The target is a fluoroacetyl-CoA-specific thioesterase-like domain-containing protein from Thermotogota.

Target sequence: MTTMGIETTLSNLVGQSQNYQFRVKESDLWQEDPWVLDLKVLSSRALIHRLFEFSHQFLIEHVFGAELAFAVTDLEYRHLAPTPLGSAITVRLTVDYTLRNHVYFQFVAFDEHEEIANGRISRVVLSKDFIGRNIQHKLL

Starting minibinder sequence: MPELLKEVPEGEVTFSIYQDDDGRYIVAKEFPDGTLLVLAFLKDPSYEYVKETINRNIERYRASQ

Structure prediction before any mutation:
Amino acid sequence: MTTMGIETTLSNLVGQSQNYQFRVKESDLWQEDPWVLDLKVLSSRALIHRLFEFSHQFLIEHVFGAELAFAVTDLEYRHLAPTPLGSAITVRLTVDYTLRNHVYFQFVAFDEHEEIANGRISRVVLSKDFIGRNIQHKLL
Amino acid sequence: MPELLKEVPEGEVTFSIYQDDDGRYIVAKEFPDGTLLVLAFLKDPSYEYVKETINRNIERYRASQ
């Protein structure tokens, strides 16, 4: 895929939104200390992981090309409220703007009661070859 | 849509500063094929700090040549 083709493809995504949903499961729970285990609430780590998965899924579905990488380049995250095990979470991703081969998302996450997190995620679209060339000096 | 504020050509690459609609600054390095790598994404900086950031990256690039 050419750089001009990627730039055009990404610029056409500006303003698009996608909703993603999941339920809080045991592996998503906050467990940094023994005394919080009984609370059975969603961890920020798990929600951030899902945000990375969703932003990648969005790009996989809209940007086509052989051996493209969609690396996370920036994260702005605010966790605003706790969510218990078993709750449904909706994440809305919106493409705020693009710059060449970069995509800047805004996100909001809701449980069944309220907004629980918001922020921004950015990803860069690069070829495998570009990444390989840029790490060559570190492998010598 | 980020606005290009400055470009500094350095050999085969071009360093640049953009500002988005929220006032954030993006310092980047552009390769000949048009690929951009973001070197810094700055929230609420002084413009002096933005200039220091791009200059530091230019100096590092020069030293590596």

All structures and binding outcomes here are computed, not measured.

## Round 1: R24D, I26Y, L36E

On the binder's third strand, Arg24 forms a salt bridge with target Glu76, and Ile26 rests against target Leu99. On its fourth strand, Leu36 fits against target Leu99, Arg100 and His102.

In the R24D/I26Y/L36E variant, predicted recognition of the target is far poorer than in the starting design, which remains the current lead. No reliable pose emerges. Plausibly, Asp24 repels target Glu76, while Glu36 puts a charge where nonpolar packing is needed.

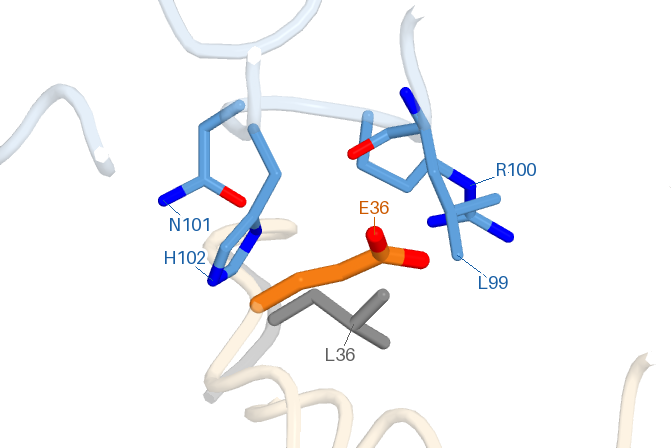
L36E is overlaid on the earlier pose, with the old side chain gray, the new one orange, and target Leu99, Arg100, Asn101 and His102 blue. Each close-up shows one of several predicted models, with close polar atoms joined by dashes; the discussion ignores those that don't recur across predictions.

## Round 2: E12D, K43P

Both mutations fall in binder loops. Glu12 has no lasting contact with the target, whereas Lys43 pairs with target Glu76.

Modelled recognition is poorer in the E12D/K43P variant, and its placement is uncertain. Proline cannot form a salt bridge and restricts the backbone, so K43P is the likelier cause, although it is not tested alone.

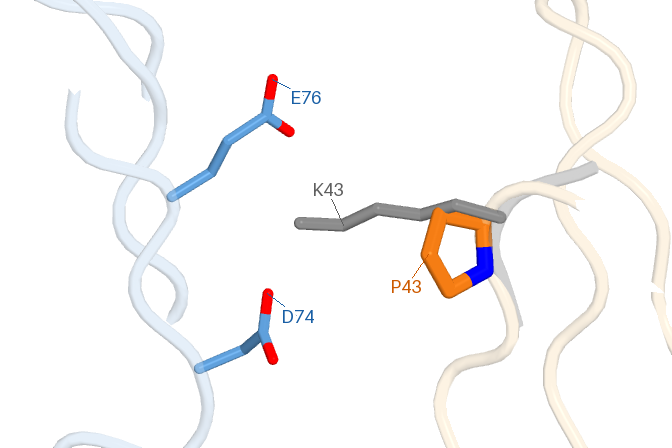
K43P is shown beside target Asp74 and Glu76.

## Round 3: E30D, F31Y, L36V

On the binder's third strand, Glu30 pairs with target Arg100 and Phe31 lies against target Phe130. Binder Leu36 adds to its packing a backbone hydrogen bond with target Asn101.

Versus the current lead, this variant is predicted to be the weaker binder. Its contacts cannot be assigned with confidence. Aspartate and valine are shorter than the residues they replace and may fall short of their partners; even conservative mutations change reach.

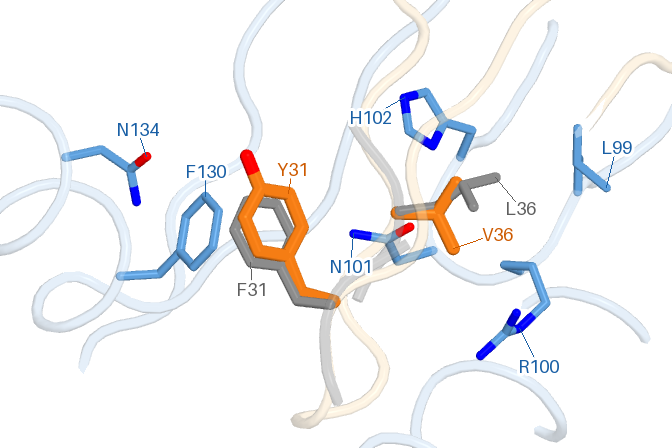
L36V and F31Y appear with target Leu99, Arg100, His102 and Phe130.

## Round 4: R24H, L37R, V38F

Binder Arg24 pairs with target Glu76. On the binder's fourth strand, Leu37 meets target Leu126 and Phe130, and Val38 meets target His102.

With these mutations, the modelled complex seems far more loosely bound and has no dependable geometry. Arg37 would bring a charge to a hydrophobic patch, Phe38 may be too bulky, and the mostly neutral His24 is a poor substitute in a salt bridge.

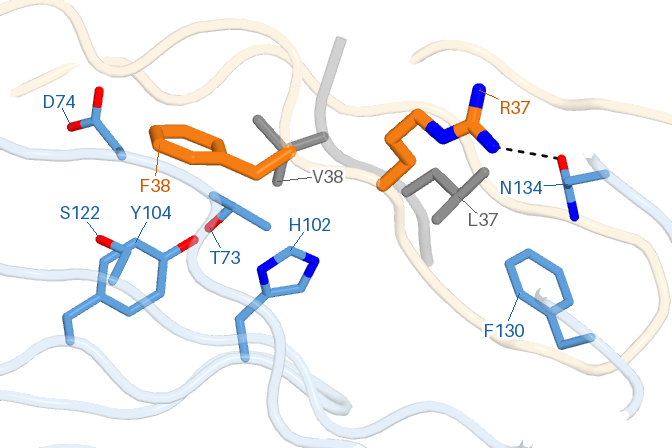
L37R and V38F are drawn with target Asp74, His102, Tyr104 and Phe130.

## Round 5: D22Q, D33G

These aspartates occupy binder loops. Asp22 forms a salt bridge with target Arg120 while lying near the like-charged target Asp96. Asp33 makes a backbone hydrogen bond with target Thr3.

In predicted binding, D22Q/D33G is a large step backward, leaving no trustworthy pose. Glutamine gives up the attraction to target Arg120, and glycine may loosen its loop. Either could contribute.

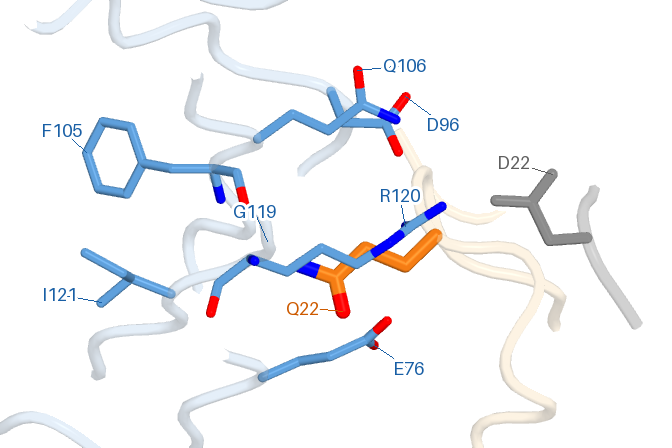
D22Q is superimposed on the earlier pose near target Glu76, Asp96 and Arg120.

## Round 6: D20N, D33F, L37I

Asp20, on the binder's second strand, touches and hydrogen-bonds to target Tyr97. Binder Asp33 bonds to target Thr3, and binder Leu37 covers target Leu126 and Phe130.

The calculation gives impaired binding for this variant, without a settled pose. Isoleucine branches closer to the backbone than leucine and may fit less well, but its effect cannot be separated from the loss of the aspartates.

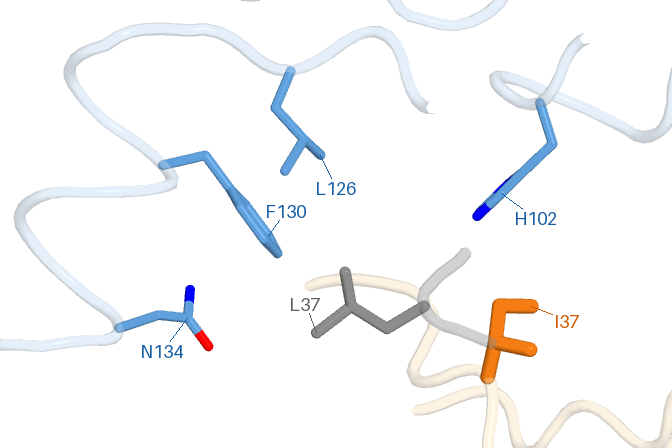
L37I is placed on the earlier pose beside target Leu126 and Phe130.

## Round 7: D21K, F41Y

Binder Asp21 sits in a loop with no steady partner on the target. Phe41, on the binder's fourth strand, rests against target Asp74 and Tyr104.

In the D21K/F41Y variant, predicted recognition is greatly improved, and this design becomes the current lead. Lys21 forms a salt bridge with target Asp96. Tyr41 keeps the ring's packing and adds hydrogen bonds to target Tyr97 and Arg120, while binder Asp20 gains a salt bridge with that arginine.

Both mutations may help. One reverses a charge to complement an acidic neighbor, and the other adds a hydroxyl without sacrificing aromatic contact.

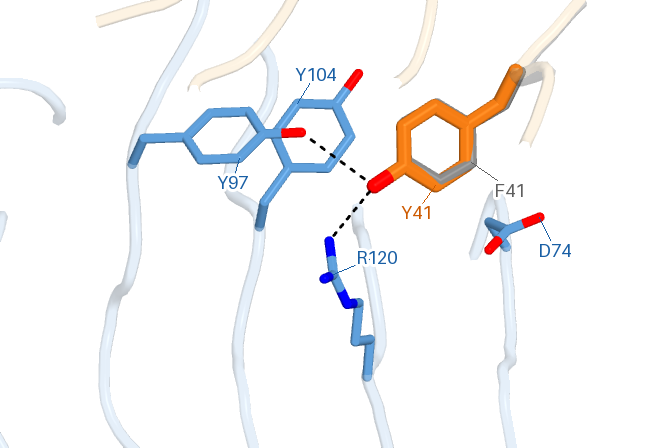
F41Y is shown among target Asp74, Tyr97, Tyr104 and Arg120.

## Round 8: D22S, I26V, Y41Q

In the current lead, Asp22 and Tyr41 both engage target Arg120, and Ile26 touches target Leu99.

Against that design, the D22S/I26V/Y41Q variant is expected to be much the weaker binder. No clear pose is found. Glutamine can hydrogen-bond but lacks tyrosine's flat packing surface, serine lacks a charge, and valine is smaller than isoleucine, so several losses may accumulate.

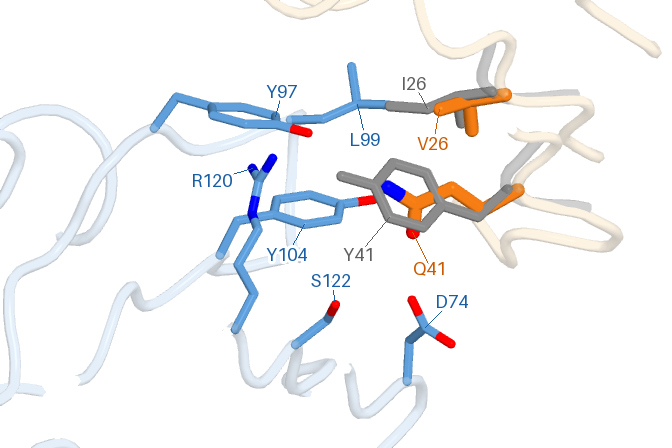
Y41Q and I26V appear with target Asp74, Tyr97, Leu99, Tyr104 and Arg120.

## Round 9: E30K, D33E, L36M

Binder Glu30 pairs with target Arg100, and binder Asp33 bonds to target Thr3. Binder Leu36 lies along target Leu99, Arg100 and His102, with backbone hydrogen bonds to target Asn101 and His102.

With these mutations, the computed complex seems more loosely bound. Met36 preserves the leucine's contacts, and Glu33 keeps its backbone bond while gaining a salt bridge with target Arg133. Lys30, however, now sits near the positive target Arg100. Replacing attraction with repulsion probably outweighs the new pairing.

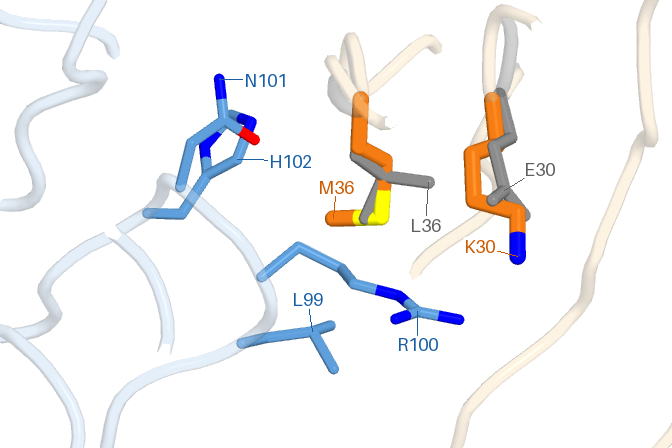
L36M and E30K are drawn beside target Leu99, Arg100, Asn101 and His102.

## Round 10: D22E, L37I, V38A

Binder Asp22 pairs with target Arg120. The binder's Leu37 contacts target Leu126 and Phe130, and its Val38 contacts target His102.

In modelled binding, this combination is a step backward from the current lead. Glu22 and Ile37 retain their partners, but Ala38 only grazes target His102. Binder Ile26 gains contact with target Tyr104, while binder Asp20 loses its salt bridge to target Arg120 and binder Lys43 approaches the like-charged target Arg78. Thinner packing and poorer charge pairing may share responsibility.

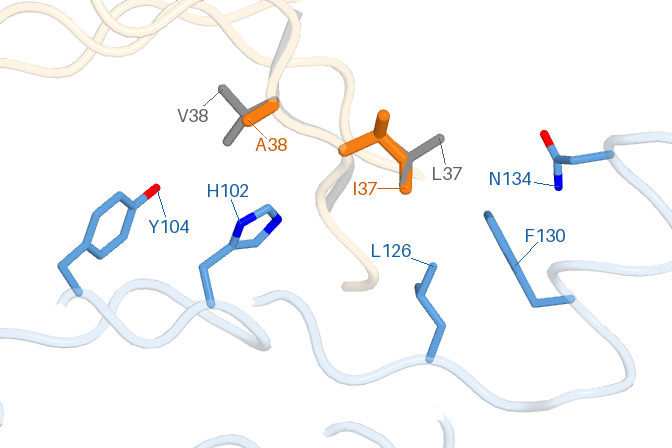
L37I and V38A are shown with target His102, Tyr104, Leu126 and Phe130.

## Round 11: Y18F, R24M

Tyr18, on the binder's second strand, leans on target Leu99. Binder Arg24 pairs with target Glu76 and lies against target Arg120 despite their like charges.

The prediction for Y18F/R24M is severely impaired binding. Phe18 still reaches target Leu99, but Met24 makes no steady contact. Losing the arginine is the likelier explanation, consistent with rounds 1 and 4, although the missing tyrosine hydroxyl could also matter.

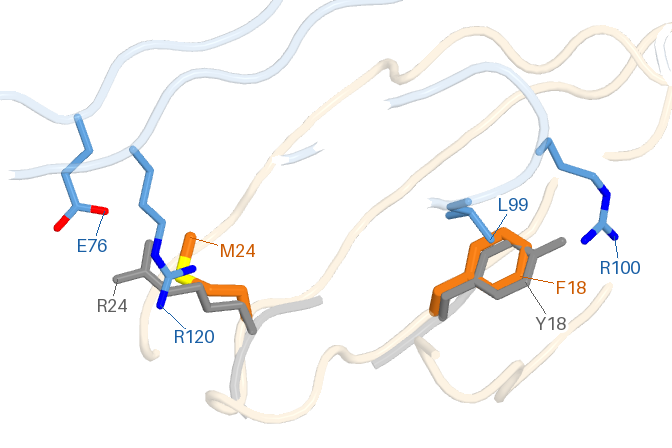
Y18F and R24M appear with target Glu76, Leu99, Arg100 and Arg120.

## Round 12: M1S, S16R, I54M

The binder's terminal Met1 just brushes target Tyr97 and Thr98. Neither Ser16, on its second strand, nor Ile54, in its helix, contacts the target steadily.

In the M1S/S16R/I54M variant, computed recognition is better, and all three mutations pass into the current lead. The contacts do not explain the gain. Ser1 and Met54 have no steady target partners, Arg16 lies near the like-charged target Arg100, and binder Tyr41 loses its hydrogen bond to target Tyr97.

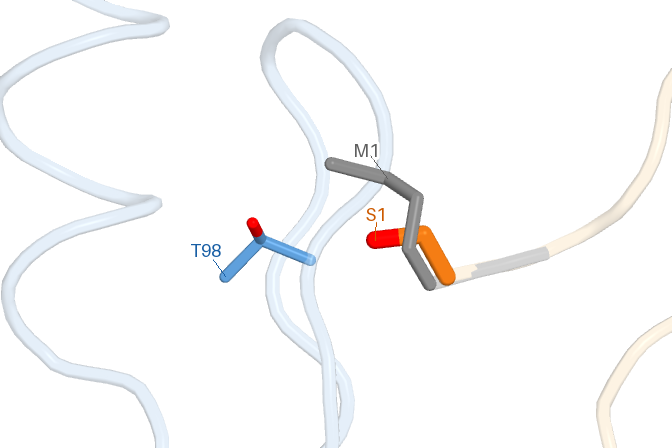
M1S is shown near target Thr98.

## Round 13: Y18I, L36Y, L37F

Binder Tyr18 and Leu36 both touch target Leu99, while binder Leu37 sits against target Leu126 and Phe130.

Predicted recognition is far poorer in this variant, and no convincing pose results. The aromatic rings may be too large for the spaces the leucines occupy, and Ile18 changes the shape offered to target Leu99. Hydrophobicity alone does not appear sufficient.

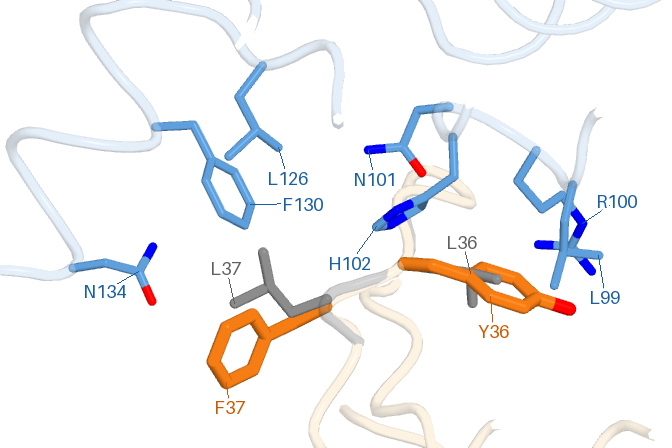
L36Y and L37F are overlaid on the earlier pose with target Leu99, His102, Leu126 and Phe130.

## Round 14: I26T, Y41E

Binder Ile26 contacts target Leu99. Binder Tyr41 rests on target Asp74 and hydrogen-bonds to target Arg120.

Versus the current lead, I26T/Y41E is predicted to bind far more weakly, with its position unresolved. Threonine offers less nonpolar surface, and glutamate removes the ring while probably bringing negative charge near target Asp74. Round 8 also changes these positions together, so their contributions remain entangled.

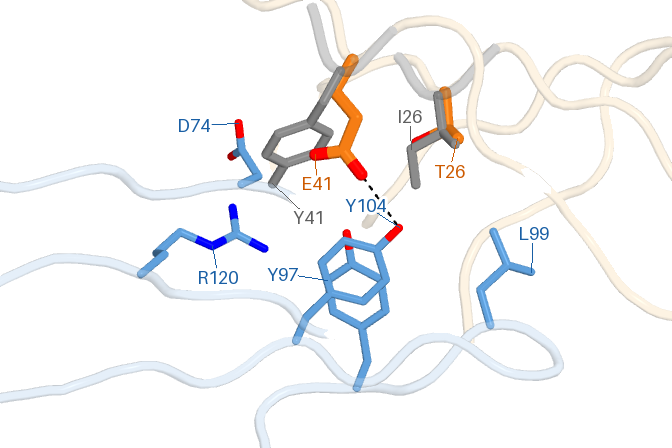
Y41E and I26T are drawn with target Asp74, Leu99 and Arg120.

## Round 15: D20F, G34W, K43H

Binder Asp20 engages target Tyr97 and Arg120. Gly34, on the binder's fourth strand, makes a backbone hydrogen bond to target Arg100, and binder Lys43 now scarcely reaches target Glu76.

With these mutations, the modelled complex seems much more loosely bound, and its arrangement is uncertain. Phe20 cannot reproduce aspartate's polar interactions, and tryptophan may crowd or distort the backbone where glycine fits.

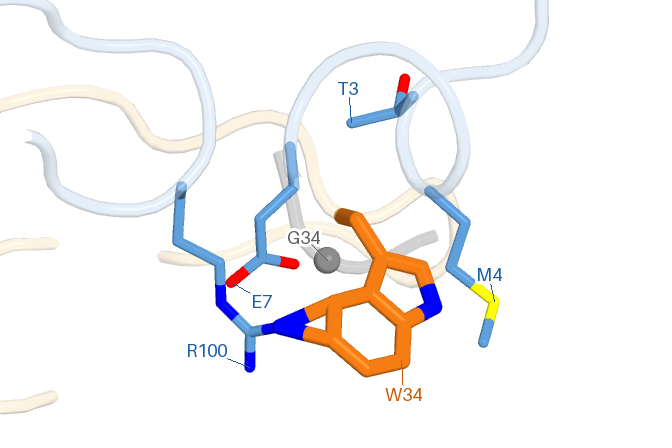
G34W is shown with target Thr3, Met4, Glu7 and Arg100.

## Round 16: F31Y, L36P, L37Y

Binder Phe31 and Leu37 share target Phe130, while binder Leu36 makes backbone hydrogen bonds with target Asn101 and His102.

In computed binding, this set is a large step backward and yields no credible pose. Proline lacks an amide hydrogen and suits strands poorly, so it probably disrupts the backbone pairing. The tyrosines also bring hydroxyls to a nonpolar patch.

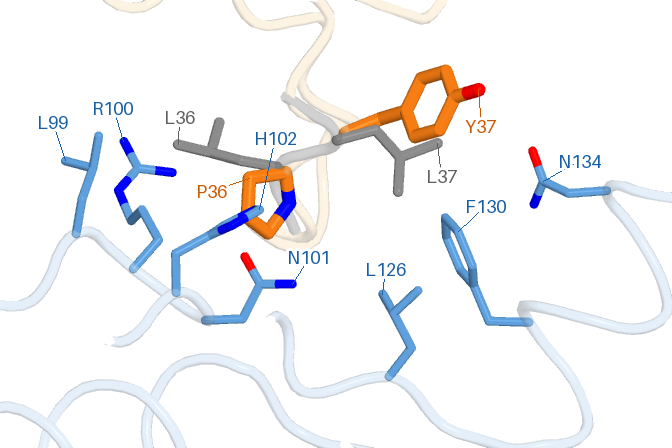
L36P and L37Y are laid over the earlier pose beside target Asn101, His102, Leu126 and Phe130.

## Round 17: D22E, G34S

Binder Asp22 pairs with target Arg120 near target Asp96, and binder Gly34 bonds through its backbone to target Arg100.

The model gives greatly impaired binding for D22E/G34S. Yet Glu22 keeps the salt bridge and escapes the nearby like charge, while Ser34 keeps the backbone bond and adds contact with target Thr3. These contacts leave the loss unexplained.

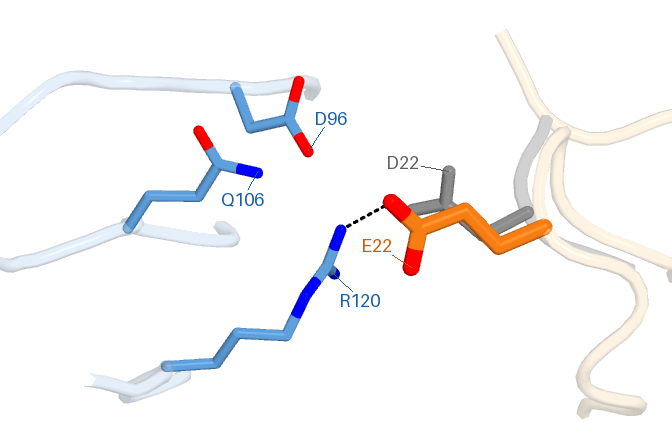
D22E appears with target Asp96, Gln106 and Arg120.

## Round 18: R24A, K43R

Binder Arg24 lies against target Arg120 and pairs with target Glu76, which binder Lys43 only skims.

In the R24A/K43R variant, predicted recognition is far poorer than in the current lead, and no pose is secure. Alanine offers neither the charge nor the reach of Arg24, and an arginine at position 43 apparently cannot compensate.

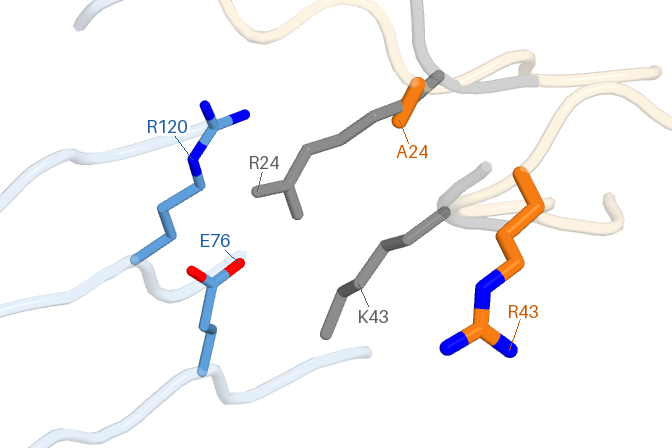
R24A and K43R are superimposed on the earlier pose with target Glu76 and Arg120.

## What the predictions favor

The best design carries D21K and F41Y from round 7 and M1S, S16R and I54M from round 12. It is predicted to bind far better than the starting design, with a confidently modelled interface.

Final sequence: SPELLKEVPEGEVTFRIYQDKDGRYIVAKEFPDGTLLVLAYLKDPSYEYVKETMNRNIERYRASQ

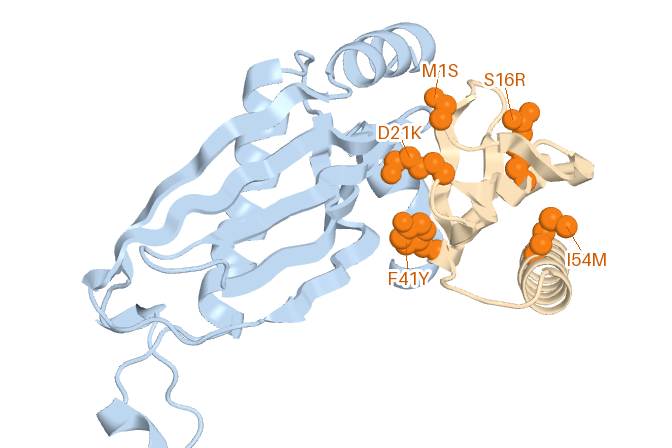
The whole final complex shows the target in pale blue, the binder in pale orange, and side chains that differ from the start as orange spheres.

The predictions favor a binder whose fourth strand hydrogen-bonds through its backbone to target Arg100, Asn101 and His102, with glycine at position 34 and leucine at 36. Closely fitted packing surrounds this pairing. Binder Tyr18, Ile26 and Leu36 gather on target Leu99, binder Phe31 and Leu37 cover target Phe130, and binder Val38 meets target His102.

They also favor complementary charges. The binder presents Lys21 to target Asp96, Arg24 to target Glu76, Asp20 and Asp22 to target Arg120, and Glu30 to target Arg100. At binder position 41, tyrosine combines packing against target Asp74 with a hydrogen bond to target Arg120.

The changes to avoid in the binder are removing Arg24 or the ring at 41, replacing Asp22, reversing the charge at 30, enlarging Gly34, shrinking Val38, and placing charges, aromatic rings or proline in the stretch from 36 to 38. Because every round combines mutations, each of these single-position preferences remains an inference.